# Varying a minibinder against a DUF4332 domain-containing protein

How can a small helical protein fit a surface where leucines lie among charged and polar groups? Covering a nonpolar side chain is usually favorable, but covering a polar group strips away its water, a cost that a new partner must repay. This site on a DUF4332 domain-containing protein from Cyanophyceae poses that problem for a 94-residue minibinder.

Target sequence: MSAKNTNNQNRIQSRDWPIEQLPGLSDEEQSQLHNFGIPSTVALIKQGKTLEKRLALANKLQIHLQYVNKWMALADLARIPSVGIQYCGLLLHAGIASVAQLAQTPSHRLHQQIMRLQVATMQRRDLCPAIELVQQWSQQAKIVGNGE

Starting binder: NDEEKLRTAKDFLEQVNINLNEIQSGLDEILERGWPLSERRIWINFKLADLDTYVSVFEKFAKENKGNKEVEAIYKEAVKLLKDKIKVLEKAKQ

Predicted complex (target, then binder):
């Protein structure tokens, strides 16, 4: 048990995804990001790391900053292996916008918020991530956040 | 050129307003759902740190544009709106 937990912690590494796999981008937005030299989620994080950079990117793409901030949050959260591209959108909808925030958010409260959102949006409760998966998100967020 | 700088400043102010509305909507949701105070404070503190960054950056933009009173005024308005929201969030921590 303890050796397995140690091995799992040592195996957790930040993920980098092709920009095409990030949810919520149109084909045009994907093409624009490629043209600006942003082919992946890690590249996006680097290009939007500061507010000044995000403002400049939004201006160059002629889009509102809120979309760049959304993409940044999705890309950051997707770095966590147990979150990935599958759950980054759900976390953002639940009010989690960064790995640092996820690492400090109590898992039980986050799980309750996700359950409430699934009911409110007419999603099925049986498709809600289990508490054990949400706990894994928080554990992996602490590891990924410490590595940077 | 000065027309591009003015357009950029107006766009950035609009983007600040959108961000502040999203923060307010999030705060309203947290209060309506009755989050425990300690968890509300965690959320609020992350937003405060983000807003402090916005203030710093927009104060810099205002300073860089002292030679253009119209542009400077827009960036100063953004700073005022940001600081007003900071006061709202600080009060909500109590």
């Amino acid at each position: 048990m303890s050796a397995k937990n140690t091995n799992n912690q040592n195996r957790i590494q930040s993920r980098d995804w092709p920009i095409e796999q990030l949810p919520g981008l149109s084909d045009e937005e994907q093409s624009q990001l490629h043209n600006f030299g942003i082919p992946s989620t890690v590249a996006l994080i680097k290009q939007g790391k500061t507010l000044e950079k995000r403002l400049a990117l939004a201006n160059k793409l002629q889009i509102h900053l809120q979309y760049v901030n959304k993409w940044m949050a999705l890309a950051d959260l997707a770095r966590i292996p147990s979150v990935g591209i599958q759950y980054c959108g759900l976390l953002l909808h639940a009010g989690i916008a960064s790995v640092a925030q996820l690492a400090q958010t109590p898992s039980h409260r986050l799980h309750q918020q996700i359950m409430r959102l699934q009911v409110a949006t007419m999603q099925r409760r049986d498709l809600c991530p289990a508490i054990e998966l949400v706990q894994q998100w928080s554990q992996q967020a602490k590891i990924v956040g410490n590595g940077e | 050129n000065d027309e591009e700088k003015l357009r950029t400043a107006k766009d950035f102010l609009e983007q600040v307003n959108i961000n502040l509305n999203e923060i307010q909507s999030g705060l309203d949701e947290i209060l309506e759902r009755g989050w425990p105070l300690s968890e509300r404070r965690i959320w609020i503190n992350f937003k405060l740190a983000d807003l402090d960054t916005y203030v710093s950056v927009f104060e810099k933009f205002a300073k860089e544009n002292k030679g253009n009173k119209e542009v400077e005024a827009i960036y100063k308005e953004a700073v005022k709106l940001l600081k007003d929201k900071i006061k709202v969030l600080e009060k909500a921590k109590q």

All structures and binding effects described here are computed predictions, and none has been measured. Each step makes one change to the binder and compares it with the running best, initially the starting design. A change is carried forward only if it ranks better.

## Step 1: T53I

Thr53, on the binder's second helix, rests against the target's Leu51. Isoleucine here is predicted to be very damaging. The variant cannot be placed on the target with confidence, so its contacts are unknown. Both residues branch at the beta carbon, which suggests that added bulk or lost polarity is responsible.

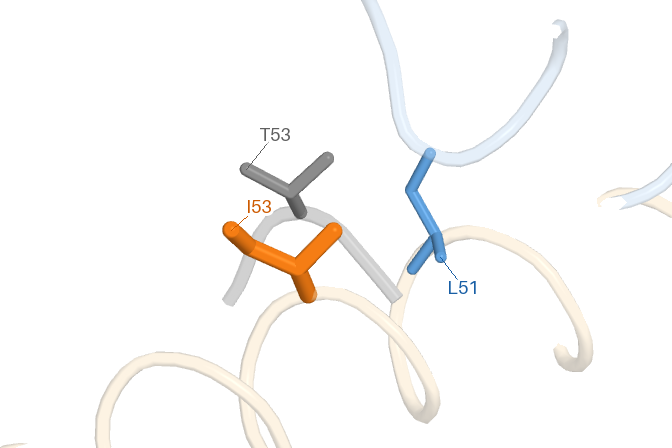
T53I beside the target's Leu51, with the old side chain in gray, the new one in orange and target residues in blue. Here and below, any dashes link polar atoms that lie close in one sampled model; the description keeps to bonds found in a majority of the models.

## Step 2: D11R

On the binder's first helix, Asp11 only grazes the target's Asn59. Arginine ranks better, and D11R joins the running best. The longer side chain brushes the target's Asn59, Gln62 and Ile63. Its reach or reversed charge may help, though such light contacts do not settle the reason.

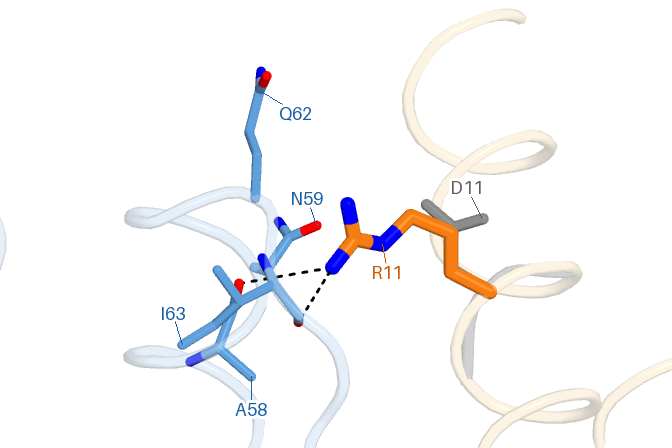
D11R with the target's Ala58, Asn59, Gln62 and Ile63.

## Step 3: E14D

Glu14, on the binder's first helix, makes glancing contact with the target's His64. Shortening it to aspartate is predicted to be tolerated. Asp14 keeps the charge but has no stable partner, so the original contact probably adds little.

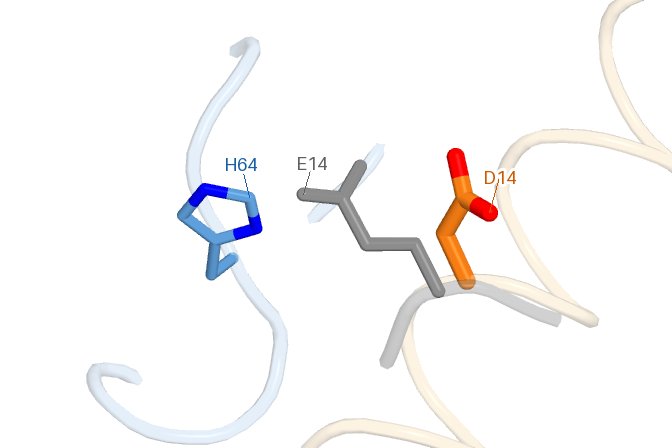
E14D near the target's His64.

## Step 4: I18L

A turn further along, the binder's Ile18 lightly touches the target's His64 and Gln66. With leucine, the ranking hardly moves. Leu18 settles against His64, and the two isomers appear to serve equally well.

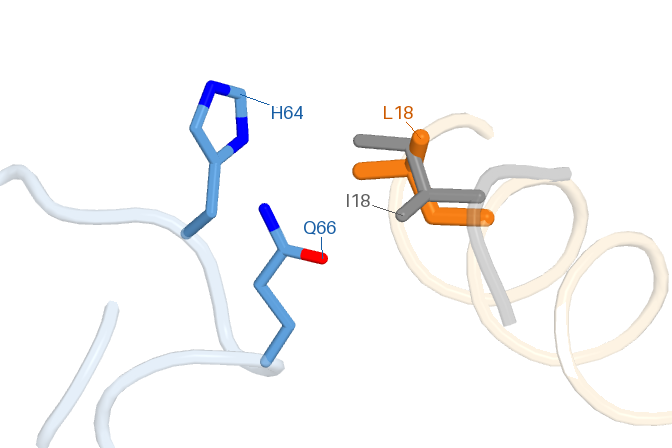
I18L with the target's His64 and Gln66.

## Step 5: F61H

Phe61, on the binder's second helix, lies against the target's Glu52 and Leu55. Histidine brings a large predicted loss, and no reliable arrangement of the complex emerges. Its ring is smaller and more polar than phenylalanine's, likely making it a poor cover for leucine.

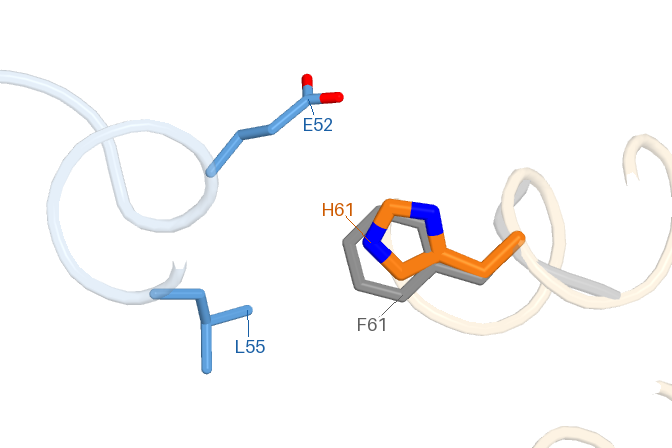
F61H laid onto the earlier design's pose, with the target's Glu52 and Leu55.

## Step 6: R33Y

The binder's Arg33, on the first helix, presses against the target's Arg116, bringing two positive charges close. Tyrosine comes out level in the prediction. It keeps the contact without the charge, suggesting that the repulsion costs little, perhaps because water screens it.

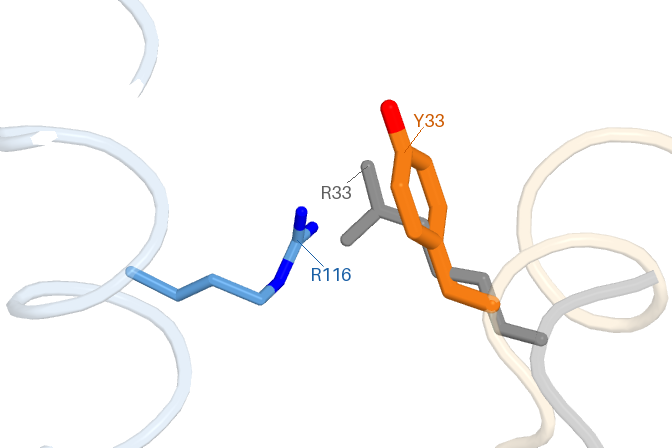
R33Y beside the target's Arg116.

## Step 7: V57A

Val57, on the binder's second helix, sits against the target's Leu51. Trimmed to alanine, the design ranks far worse. Ala57 only skims the target's Leu51 and Glu52, and the binder's Thr53 also loses its packing against Leu51. Valine's two methyl groups seem to fill space that supports the neighboring contact too.

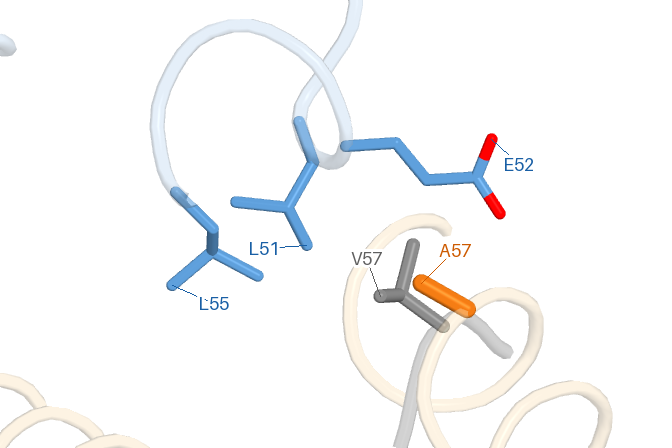
V57A with the target's Leu51, Glu52 and Leu55.

## Step 8: Y54M

From the second helix, the binder's Tyr54 touches the target's Leu51 and Leu65 and hydrogen-bonds to its Asn69. Methionine comes out far behind in the prediction. Only the Leu51 contact survives, so a flexible chain apparently cannot span the two leucines as a broad, rigid ring does.

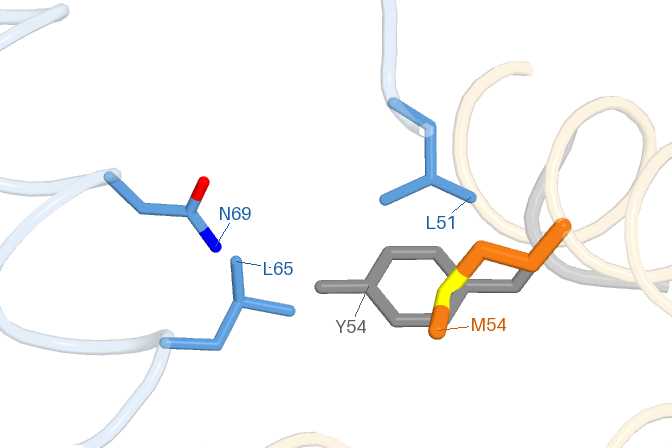
Y54M with the target's Leu51, Leu65 and Asn69.

## Step 9: F58R

Phe58, on the binder's second helix, covers the target's Leu55. The predicted loss with arginine is large, and the binder's placement becomes uncertain. A plausible cause is that a charged group, which needs water or a polar partner, now faces a hydrocarbon surface.

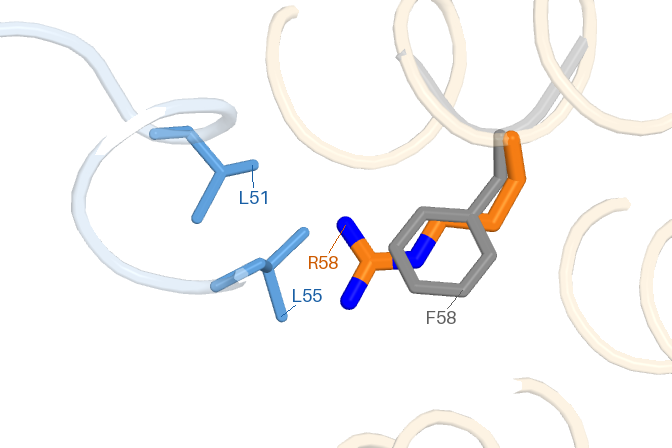
F58R laid onto the earlier design's pose, with the target's Leu51 and Leu55.

## Step 10: Y54L

Leucine now replaces the binder's Tyr54, which contacts the target's Leu51, Leu65 and Asn69. The change is predicted to be severely damaging, and it leaves no dependable model of the complex. Taken with methionine, this suggests that hydrophobicity alone is insufficient here and that shape and reach matter.

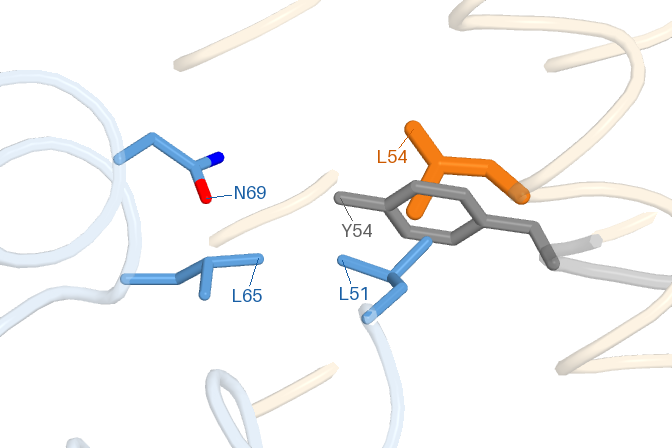
Y54L alongside the target's Leu51, Leu65 and Asn69.

## Step 11: T53E

The binder's Thr53, in contact with the target's Leu51, becomes glutamate. The result is a predicted gain, and T53E is carried forward with D11R. Glu53 still lies against Leu51 and adds a hydrogen bond to its backbone. A carboxylate can accept a bond from a backbone NH, which isoleucine's side chain cannot, and this may explain their opposite outcomes.

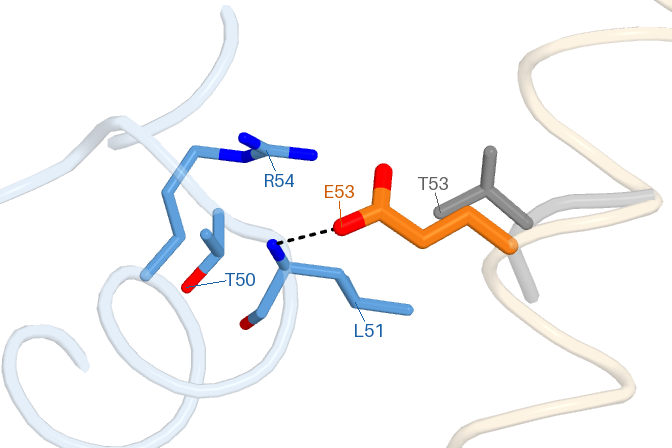
T53E with the target's Thr50, Leu51 and Arg54.

## Step 12: Q15D

Gln15, on the binder's first helix, leans on the target's Leu65. Aspartate is predicted to be advantageous, so Q15D enters the running best. Asp15 contacts the target's His64 and Leu65, hydrogen-bonding to the histidine and to the leucine's backbone. Nearby, the binder's Phe12 gains packing against the target's Asn59, as do the binder's Glu14 and Ile18 against His64. A short hydrogen-bond acceptor may seat this stretch of helix more closely.

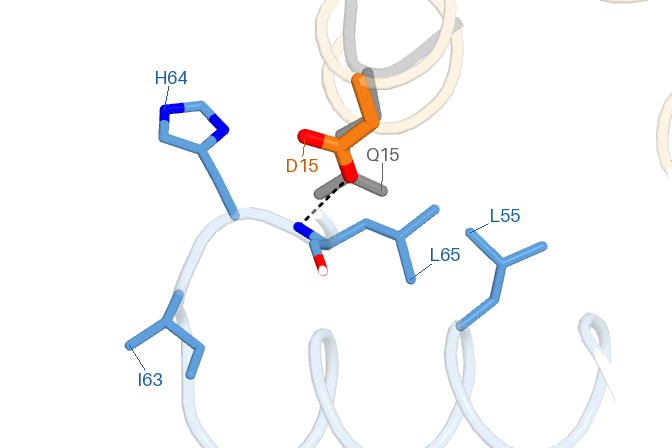
Q15D with the target's Leu55, Ile63, His64 and Leu65.

## Step 13: F12N

Phe12, on the binder's first helix, meets the target's Leu55 and Asn59. Asparagine yields neither a predicted gain nor a loss. It scarcely reaches Leu55, while the binder's Arg11 gains a hydrogen bond to the target's Gln62. Either this ring contributes little or the new bond offsets its removal.

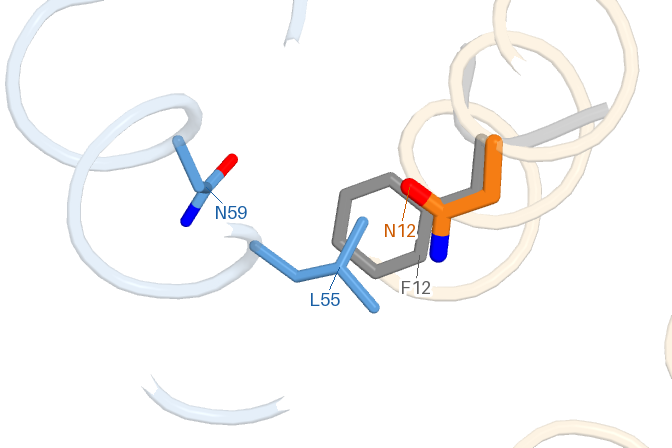
F12N near the target's Leu55 and Asn59.

## Step 14: D15L

The binder's Asp15, hydrogen-bonded to the target's His64 and Leu65 backbone, becomes the similarly shaped leucine. This variant ranks far worse. Leu15 touches the target's Leu55, His64 and Leu65, but the hydrogen bonds vanish. Contacts also shift elsewhere, with the binder's Glu14 losing its packing against His64. Covering polar groups without partnering them probably costs more than the added packing returns.

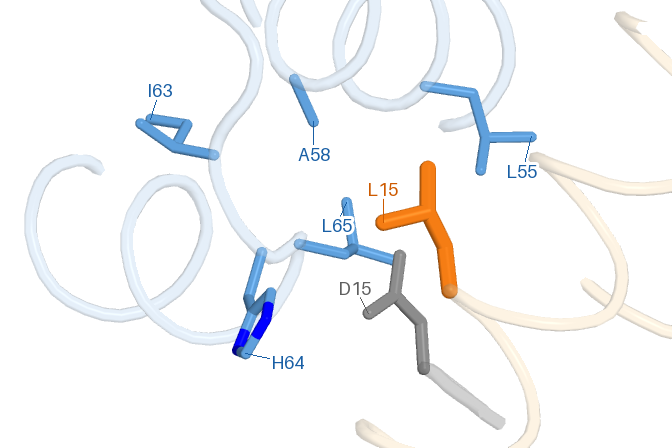
D15L with the target's Leu55, Ala58, Ile63, His64 and Leu65.

## Step 15: E29Q

Glu29, on the binder's first helix, forms a salt bridge with the target's Arg116. Neutral glutamine ranks about the same. It makes no lasting target contact, so the ion pair may do little more than repay the cost of displacing water.

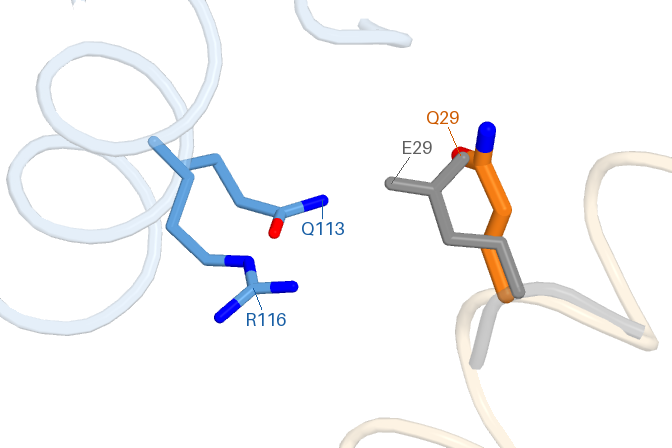
E29Q near the target's Gln113 and Arg116.

## Step 16: R33M

Methionine replaces the binder's Arg33 next to the target's like-charged Arg116. The prediction is essentially unchanged. Met33 lies against the target's Gln113 and Arg116, but as with tyrosine, removing the charge brings no evident benefit.

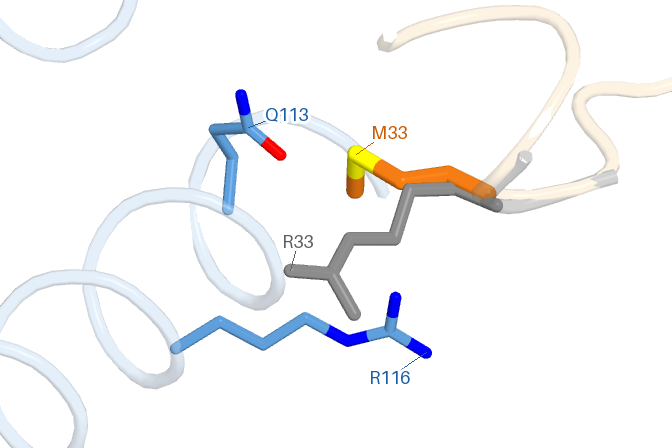
R33M with the target's Gln113 and Arg116.

## Step 17: E39W

Early in the second helix, the binder's Glu39 contacts the target's Pro106 and forms a salt bridge with its Arg109. Tryptophan is predicted to be tolerated, with no gain. It meets the target's Thr105, Arg109 and Leu110, while the binder's Pro36 and Lys60 gain packing against the target's Arg109 and Glu52, respectively. These contacts may simply balance the lost ion pair.

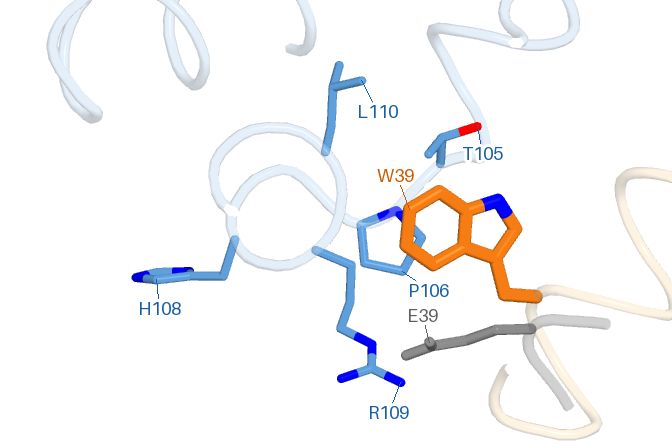
E39W with the target's Thr105, Pro106, His108, Arg109 and Leu110.

## Step 18: Y54F

In the running best, the binder's Tyr54 spans the target's Leu51 and Leu65, now without the bond to Asn69. Phenylalanine, which lacks only the hydroxyl, comes out even in the prediction. It keeps both leucine contacts. Set beside methionine and leucine, this points to the aromatic ring as the feature that matters.

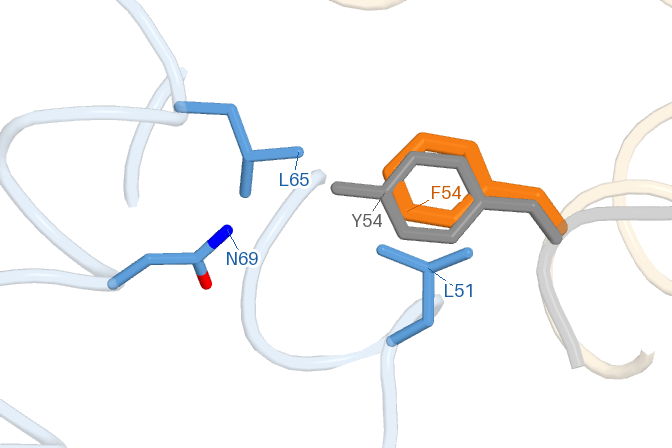
Y54F beside the target's Leu51, Leu65 and Asn69.

## The resulting design: D11R/Q15D/T53E

The best design overall is D11R/Q15D/T53E. It ranks far better than the start, and its interface is predicted with confidence.

Final binder: NDEEKLRTAKRFLEDVNINLNEIQSGLDEILERGWPLSERRIWINFKLADLDEYVSVFEKFAKENKGNKEVEAIYKEAVKLLKDKIKVLEKAKQ

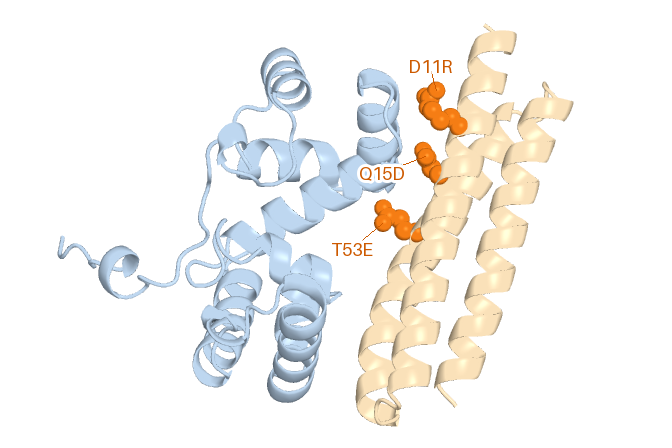
The whole final complex, with the target in pale blue, the binder in pale orange and the D11R/Q15D/T53E side chains as orange spheres.

## What this target wants from a binder

The predictions favor a closely fitted nonpolar face on the binder's second helix, covering the target's Leu51, Leu55 and Leu65. That means tyrosine or phenylalanine at binder position 54, valine at 57, and phenylalanine at 58 and 61.

Beside this core, they favor carboxylates that hydrogen-bond to the target's backbone: the binder's Glu53 to Leu51, and its Asp15 to Leu65, with a further bond to the target's His64. Arginine is preferred to aspartate at binder position 11, and in the final model it hydrogen-bonds to the target's Asn59. Binder positions 12, 14, 18, 29, 33 and 39 accept the substitutions tried without a clear predicted benefit.

The predictions argue against nonaromatic side chains at binder position 54, a smaller one at 57, and polar or charged ones at 58 and 61. They also disfavor the nonpolar replacements tried at 15 and 53, where the neighboring target leucine offers a backbone hydrogen bond as well as a hydrophobic side chain.